# An antibody Fv against ribosomal protein bS20

Let's begin with a lysine on one of the target's helices, where our starting antibody meets it with both an aspartate and a tyrosine. The target is bS20, a protein of the bacterial small ribosomal subunit. Every structure and outcome here is a computed prediction, untested by experiment.

Here is the target: MANTKQAKKRVRQAEKHRQHNASMRSMLRTYIKKVAAAITTGDQQVALSALREATPVIDSMVNKKIIHRNKAARHKSRLTAHIKKMGEQSSAAASK

And the starting Fv: VH: EVQLQESGPSLVKPSQTLSLTCSVTGDSVTSDVWSWIRKFPGNKLEYMGYINKLGTTHYHPSLKSRISITRDTSKNQYYLQLNSVTTEDTATYYCASNTKFVWGAGTTVTVSS VL: DIVLTQSPATLSVTPGDSVSLSCRASQSVQDILHWYQQKSHESPRLLIKYASERASGIPSRFSGSGSGTDFTLSINSVETEDFGMYFCQQRLSLPATFGGGTKLEIK

Co-folded model of the target and the binder:
Amino acid sequence: MANTKQAKKRVRQAEKHRQHNASMRSMLRTYIKKVAAAITTGDQQVALSALREATPVIDSMVNKKIIHRNKAARHKSRLTAHIKKMGEQSSAAASK
Amino acid sequence: EVQLQESGPSLVKPSQTLSLTCSVTGDSVTSDVWSWIRKFPGNKLEYMGYINKLGTTHYHPSLKSRISITRDTSKNQYYLQLNSVTTEDTATYYCASNTKFVWGAGTTVTVSS
Amino acid sequence: DIVLTQSPATLSVTPGDSVSLSCRASQSVQDILHWYQQKSHESPRLLIKYASERASGIPSRFSGSGSGTDFTLSINSVETEDFGMYFCQQRLSLPATFGGGTKLEIK
Repeated sequence: MANTKQAKKRVRQAEKHRQHNASMRSMLRTYIKKVAAAITTGDQQVALSALREATPVIDSMVNKKIIHRNKAARHKSRLTAHIKKMGEQSSAAASK
Repeated sequence: EVQLQESGPSLVKPSQTLSLTCSVTGDSVTSDVWSWIRKFPGNKLEYMGYINKLGTTHYHPSLKSRISITRDTSKNQYYLQLNSVTTEDTATYYCASNTKFVWGAGTTVTVSS
Repeated sequence: DIVLTQSPATLSVTPGDSVSLSCRASQSVQDILHWYQQKSHESPRLLIKYASERASGIPSRFSGSGSGTDFTLSINSVETEDFGMYFCQQRLSLPATFGGGTKLEIK
């Protein structure tokens, strides 16, 4: 037996929750783009700053269970390692 | 192996513009982030700013109104200009590779009447 | 700006002594802290990057430790070529900043 008032409230709350999660993912995507752009320019300091700004967003998404904490930790660690190694790749490939 | 060498005047008068050149060998000036750092009398170091691979610059806020860092890809050089110098700009000036942590030999600039 | 405070300002030691140099940051720099050596009439040379990673060609008597705000450079059995200035640098936050340096000198 459906309570029409309760059913409409549940639909409205689910829609707000979905819109909030989409906004959080979009904001995270913006920070990740900043990191990627800084990596392209070789600007490690800007890349580290962008990653530091993204960390609270990532942590909030973990707390809200939008992403798994193990995946978040691995992404942060892999990005940090990538940023630290940015200058070491211009190796012997430049021999031609 | 990347090598860097600073060149320019050793004496500049107050209110003039200090202009230095960094000659880069062993790497392309477009392949790294290149910085200028200075060491004052008394061994204080200041990171003045840098130019990245796309030619975008970042400057120390205290210098922002008077500093310019540029590059010339055909000469494989990058440059420092510091306008309106005072005796407080007397220092040894270094160019450096950010990602390889290699510094030039340094050039001492005295600002004096 | 992140302030890096190095202590002591001067260390006077005899070759063979082991020493520790301190660098403290005014706020966390994570492990984005580098150590340089500068001998008289030379340019700075990288010793340690990212708090603990020894640079290529640096003797194993040099080691680095710490994270966040407190960092240490250790030199086991100081050699005569080790005398000079030592600087820490953070590159986490713009502008990058240096410590005031520690002078290692012969006693």

HC and LC mark the antibody's heavy and light chains, each numbered sequentially, and residues without a chain label are the target's. Our lysine is K84. The light chain covers it and the helical face around Q44, Q45 and L48, while the heavy chain lies over the turn from T41 to D43 and reaches G87. Each round starts from the best design so far.

## The rim and the helical face

We first change K to R at HC position 100, and predicted binding is unchanged. The lysine only grazes G87, and the arginine makes no lasting contact, so the position looks peripheral. We keep the lysine.

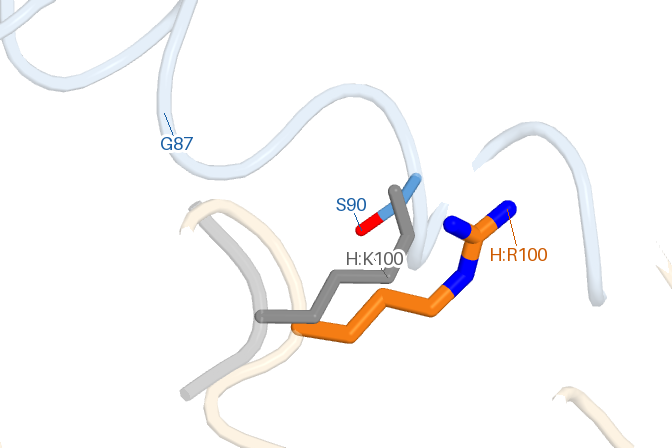
K to R at HC position 100 near G87 and S90, with the old side chain gray, the new one orange and target residues blue. These views use one predicted model apiece and draw its polar contacts as dashes; the description keeps to bonds found in a majority of the models.

Next, V to I at HC position 33 leaves computed binding about level. The valine rests on G42, and the slightly longer isoleucine rests on D43 instead. That seems an even trade, and the valine stays.

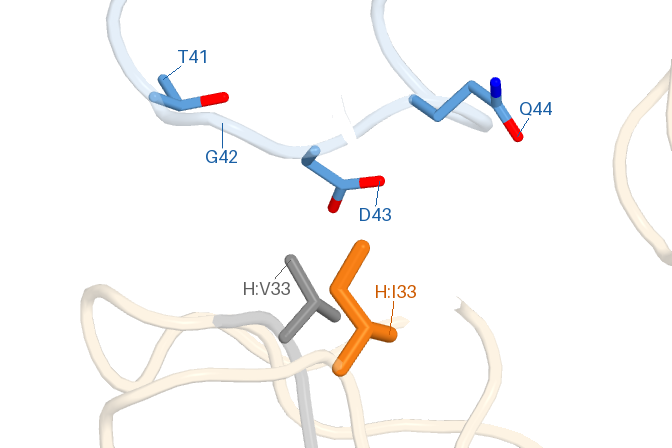
V to I at HC position 33, with target residues T41 to Q44.

With I to M at LC position 32, predicted binding is again unchanged. The flexible methionine keeps the isoleucine's contact with L48 and extends to K84. Reaching further is apparently not enough, so we retain isoleucine.

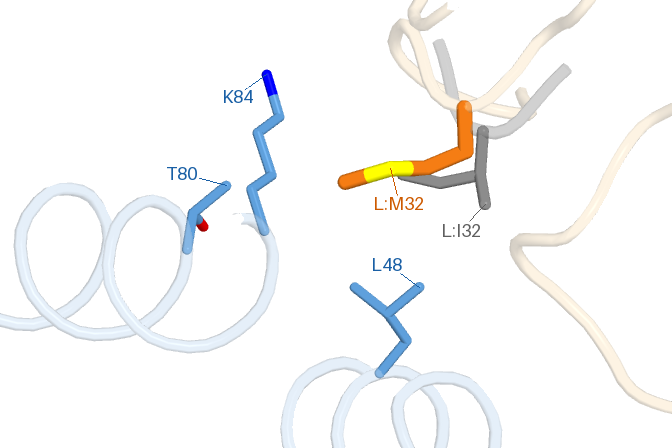
I to M at LC position 32, with L48, T80 and K84.

Now two substitutions together, Y to H at LC position 50 and R to G at LC position 91: computed binding goes down. The tyrosine lies against K84 and hydrogen bonds to its backbone and to Q44, while the arginine only brushes Q45 and L48. The variant cannot be placed reliably on the target. Losing the tyrosine's contacts could explain this, but so could a glycine loosening its loop. We take neither.

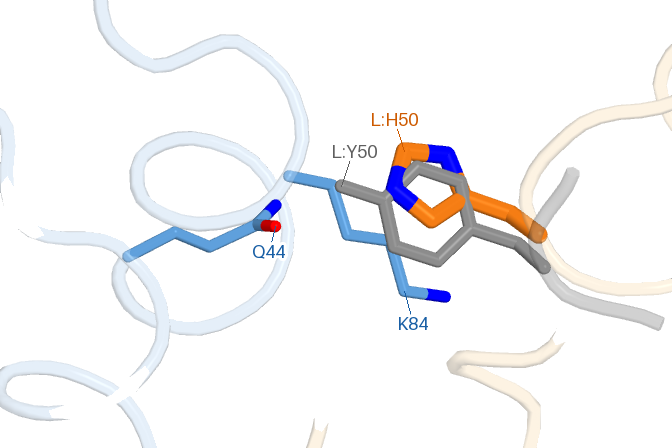
Y to H at LC position 50, with Q44 and K84.

R to K at LC position 91 is expected neither to help nor to hurt. Lysine preserves the positive charge and the same faint contact with Q45 and L48. We still hold the starting design.

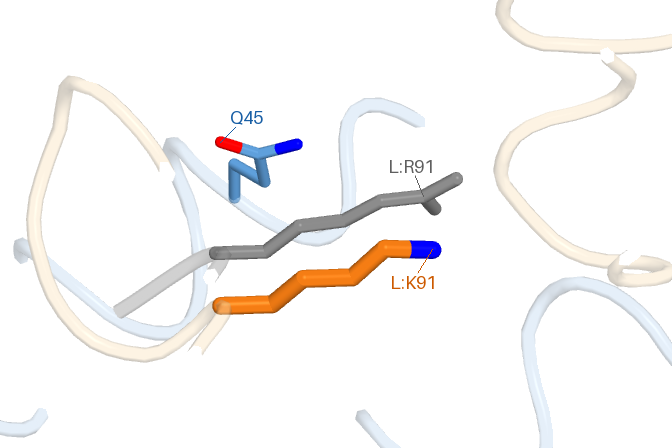
R to K at LC position 91, beside Q45.

## The target's loops and the surface beside L48

Change T to Y at HC position 99, and predicted binding is improved. The threonine touches only G87. The tyrosine packs against Q44, M86 and G87, and hydrogen bonds to the backbone of G42 and Q44. A long ring with a polar tip seems well suited to joining these two stretches of the target. We carry it forward.

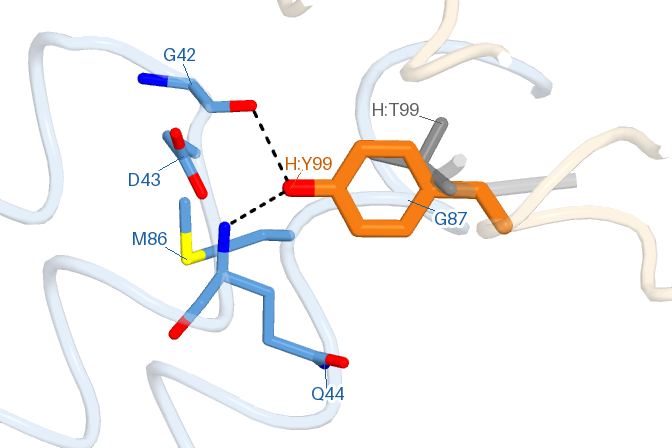
T to Y at HC position 99, with G42, Q44, M86 and G87.

The next round pairs Y to Q at HC position 99 with D to W at LC position 31, and predicted binding is reduced. Glutamine preserves the backbone hydrogen bonds but gives up the packing on Q44 and M86. Tryptophan lies against T80 and K84, replacing the aspartate's salt bridge to that lysine. LC E53 now pairs with K84, and HC K53 gains contact with G42, apparently without making up the difference. Either substitution could be responsible, and both are dropped.

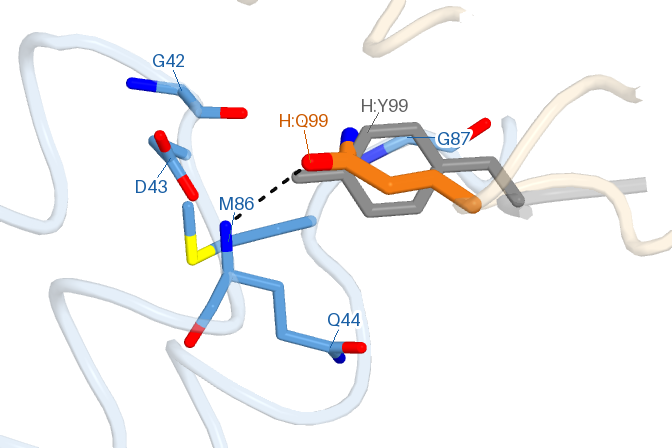
Y to Q at HC position 99, with G42, Q44, M86 and G87.

For L to E at HC position 54, computed binding holds steady. Both side chains rest on T41, which suggests that this contact doesn't need a hydrophobic residue. The best design so far keeps its leucine.

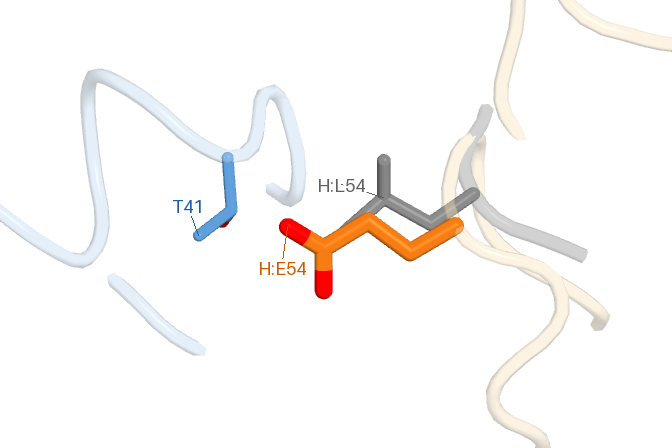
L to E at HC position 54, beside T41.

Now L to E at HC position 54 comes with I to F at LC position 32, and computed binding goes up. The glutamate again sits on T41. Where isoleucine touches just L48, phenylalanine spreads across L48, T80, I83 and K84. Elsewhere, HC K53 and HC Y99 pick up G42, and LC R91 gains a backbone hydrogen bond to Q45, while LC L92 and LC S93 let go of R52.

Since the glutamate alone makes no difference, the phenylalanine is the likely cause: its flat face can cover nonpolar surface on two helices at once. We keep both substitutions.

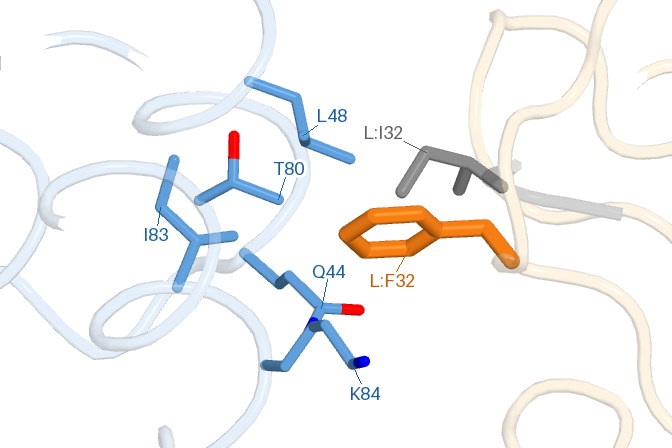
I to F at LC position 32, with L48, T80, I83 and K84.

Y to F at HC position 99, together with F to R at LC position 32, is expected to hurt badly. Without the hydroxyl, HC F99 loses the backbone hydrogen bonds and touches only G42 and G87. The charged arginine finds no stable hold on the largely nonpolar patch. The antibody shifts, and LC R91 loses its bond to Q45. We can't divide the blame, and we discard the pair.

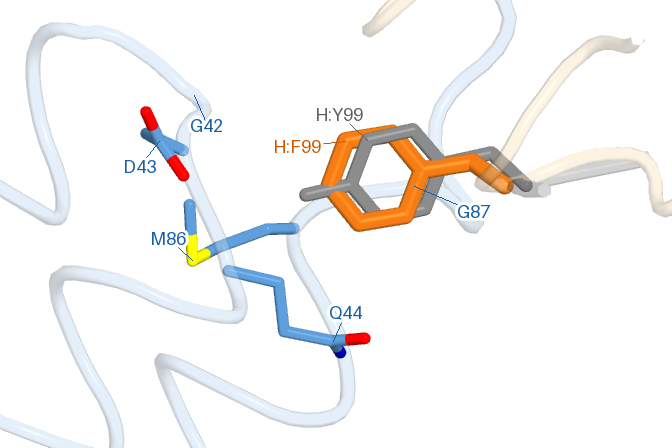
Y to F at HC position 99, with G42, Q44, M86 and G87.

## Around K84 and E88

With E to Q at LC position 53 and A to L at LC position 96, predicted binding is improved. The glutamate sits close to E88, negative beside negative, whereas the neutral glutamine makes no persistent contact. The leucine just reaches Q45, which the alanine does not. Relief of repulsion is a plausible explanation, although neither substitution is tested alone. Both join the best design so far.

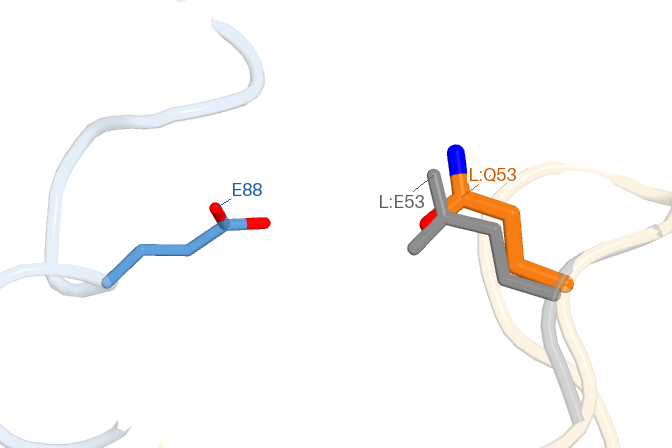
E to Q at LC position 53, near E88.

Then come D to N at LC position 31 and F to V at LC position 32, and computed binding goes down sharply. These remove the charge that pairs with K84 and the ring that covers L48, T80, I83 and K84. No trustworthy arrangement of the complex emerges, so we can't say what the new residues touch. Neither is kept.

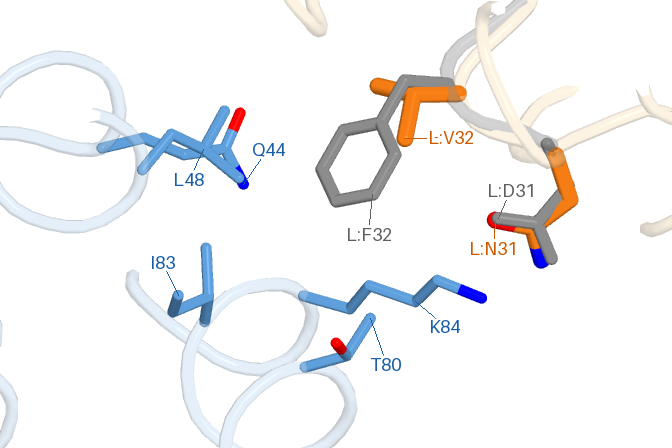
D to N at LC position 31 and F to V at LC position 32, laid onto the earlier design's pose near L48, T80, I83 and K84.

Take D to N at LC position 31 by itself, and predicted binding is again greatly reduced. Asparagine has nearly the shape of aspartate but no charge. The salt bridge to K84 disappears, nothing steady replaces it, and the antibody settles in a different pose. This is our cleanest evidence that the charge helps position the antibody, and the aspartate remains.

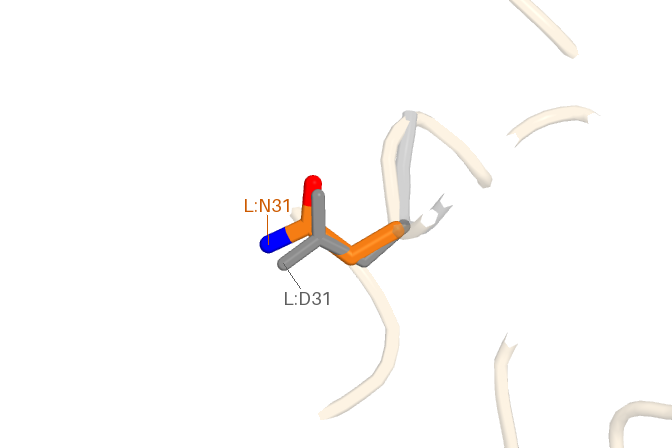
D to N at LC position 31, with the old binder laid onto the new pose and no target residue close enough to draw.

## The aromatic contacts

Y to W at HC position 50 is expected to hurt. The tyrosine hydrogen bonds to D43 and packs against D43 and Q45, while tryptophan retains only Q45. The bulkier ring apparently can't offer D43 a donor in the same place, so we stay with tyrosine.

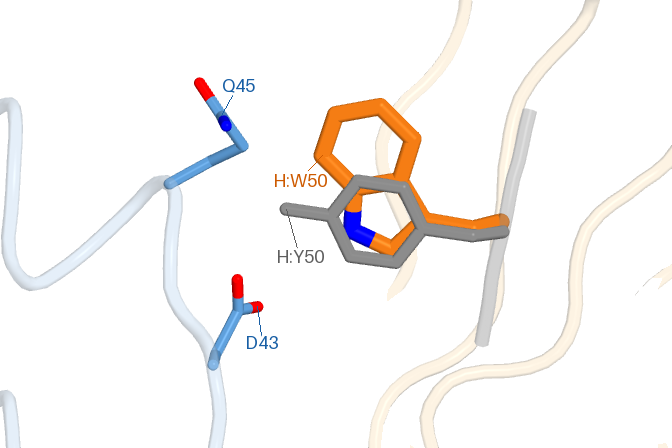
Y to W at HC position 50, with D43 and Q45.

Combine E to Y at HC position 54 with Y to W at HC position 99, and predicted binding is unchanged. HC Y54 rests on T41, as leucine and glutamate do. The tryptophan still covers Q44, M86 and G87 and bonds to the G42 backbone, but loses the bond to Q44 and the packing on G42. Meanwhile HC K53 moves from G42 to T41 and the T40 backbone, and LC F32 adds Q44. Gains and losses may cancel, and we adopt neither substitution.

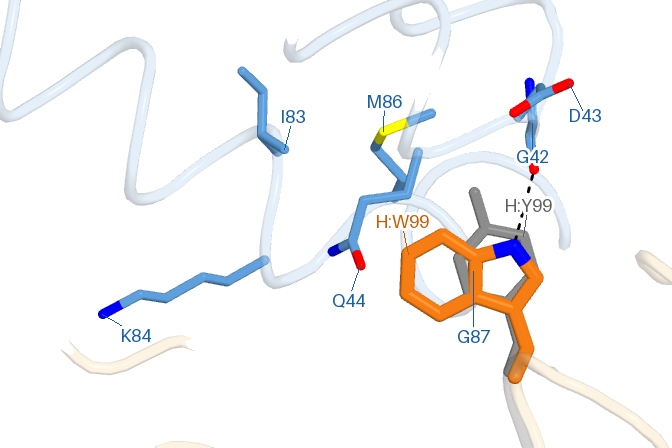
Y to W at HC position 99, with G42, Q44, M86 and G87.

After F to Y at LC position 32 and L to F at LC position 92, computed binding goes down. LC Y32 trades T80 for Q44, and LC F92 keeps L48 while adding a backbone hydrogen bond to R52. These contacts don't explain the decline. We set the pair aside.

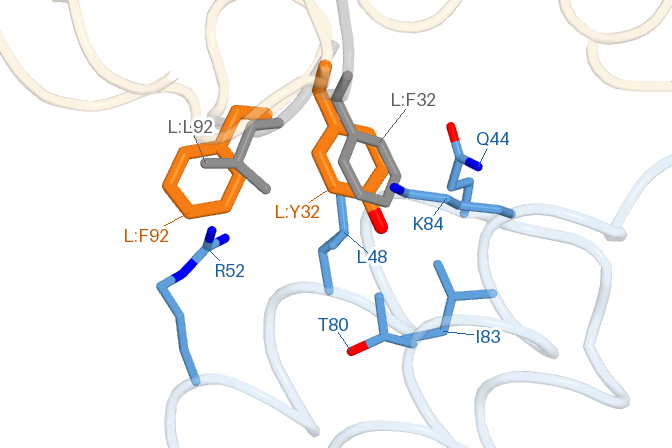
F to Y at LC position 32 and L to F at LC position 92, with Q44, L48, R52 and T80.

With Y to A at HC position 50, predicted binding is reduced. Alanine holds neither D43 nor Q45. Across the interface, LC F32 also loses I83, and LC Y50 loses its bond to the K84 backbone, suggesting that HC Y50 helps seat the whole Fv. The tyrosine stays.

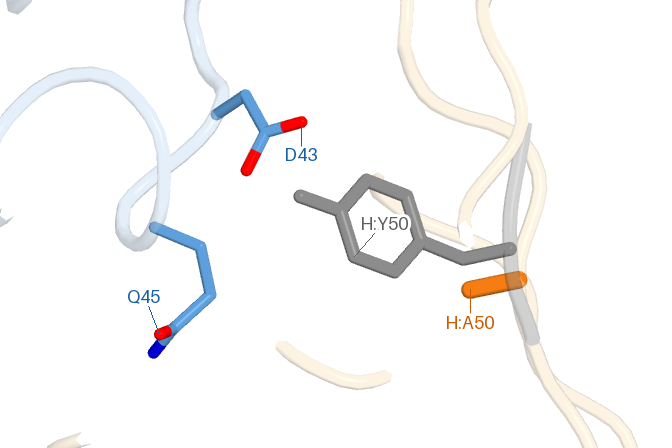
Y to A at HC position 50, with D43 and Q45.

## The whole interface

The best design overall carries L to E at HC position 54, T to Y at HC position 99, I to F at LC position 32, E to Q at LC position 53 and A to L at LC position 96. Its predicted binding is greatly improved over the start, and its interface is modelled with confidence.

Here is its sequence: VH: EVQLQESGPSLVKPSQTLSLTCSVTGDSVTSDVWSWIRKFPGNKLEYMGYINKEGTTHYHPSLKSRISITRDTSKNQYYLQLNSVTTEDTATYYCASNYKFVWGAGTTVTVSS VL: DIVLTQSPATLSVTPGDSVSLSCRASQSVQDFLHWYQQKSHESPRLLIKYASQRASGIPSRFSGSGSGTDFTLSINSVETEDFGMYFCQQRLSLPLTFGGGTKLEIK

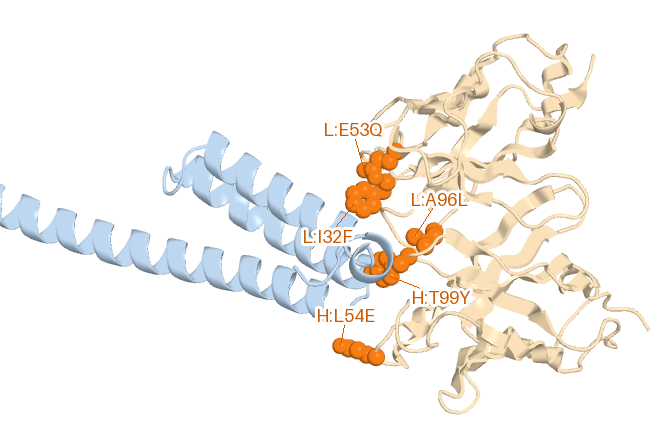
The final complex, with the target pale blue, the binder pale orange and side chains that differ from the start as orange spheres.

So what does bS20 want from a binder? On the light chain, the predictions favor a negative charge at LC position 31 facing K84, and a nonpolar aromatic ring at LC position 32 over L48, T80 and I83. LC Y50 supports these through Q44 and the K84 backbone. On the heavy chain, they favor tyrosine at HC position 50 for D43, and at HC position 99 a ring that can donate a hydrogen bond to the G42 backbone while covering M86 and G87.

HC positions 33, 54 and 100 tolerate the substitutions tried. The predictions argue against neutralizing LC D31 or exchanging HC Y50 for alanine or tryptophan. More tentatively, since the evidence comes from paired substitutions, they also disfavor a small or polar residue at LC position 32, losing the ring or the donor at HC position 99, and an acid beside E88.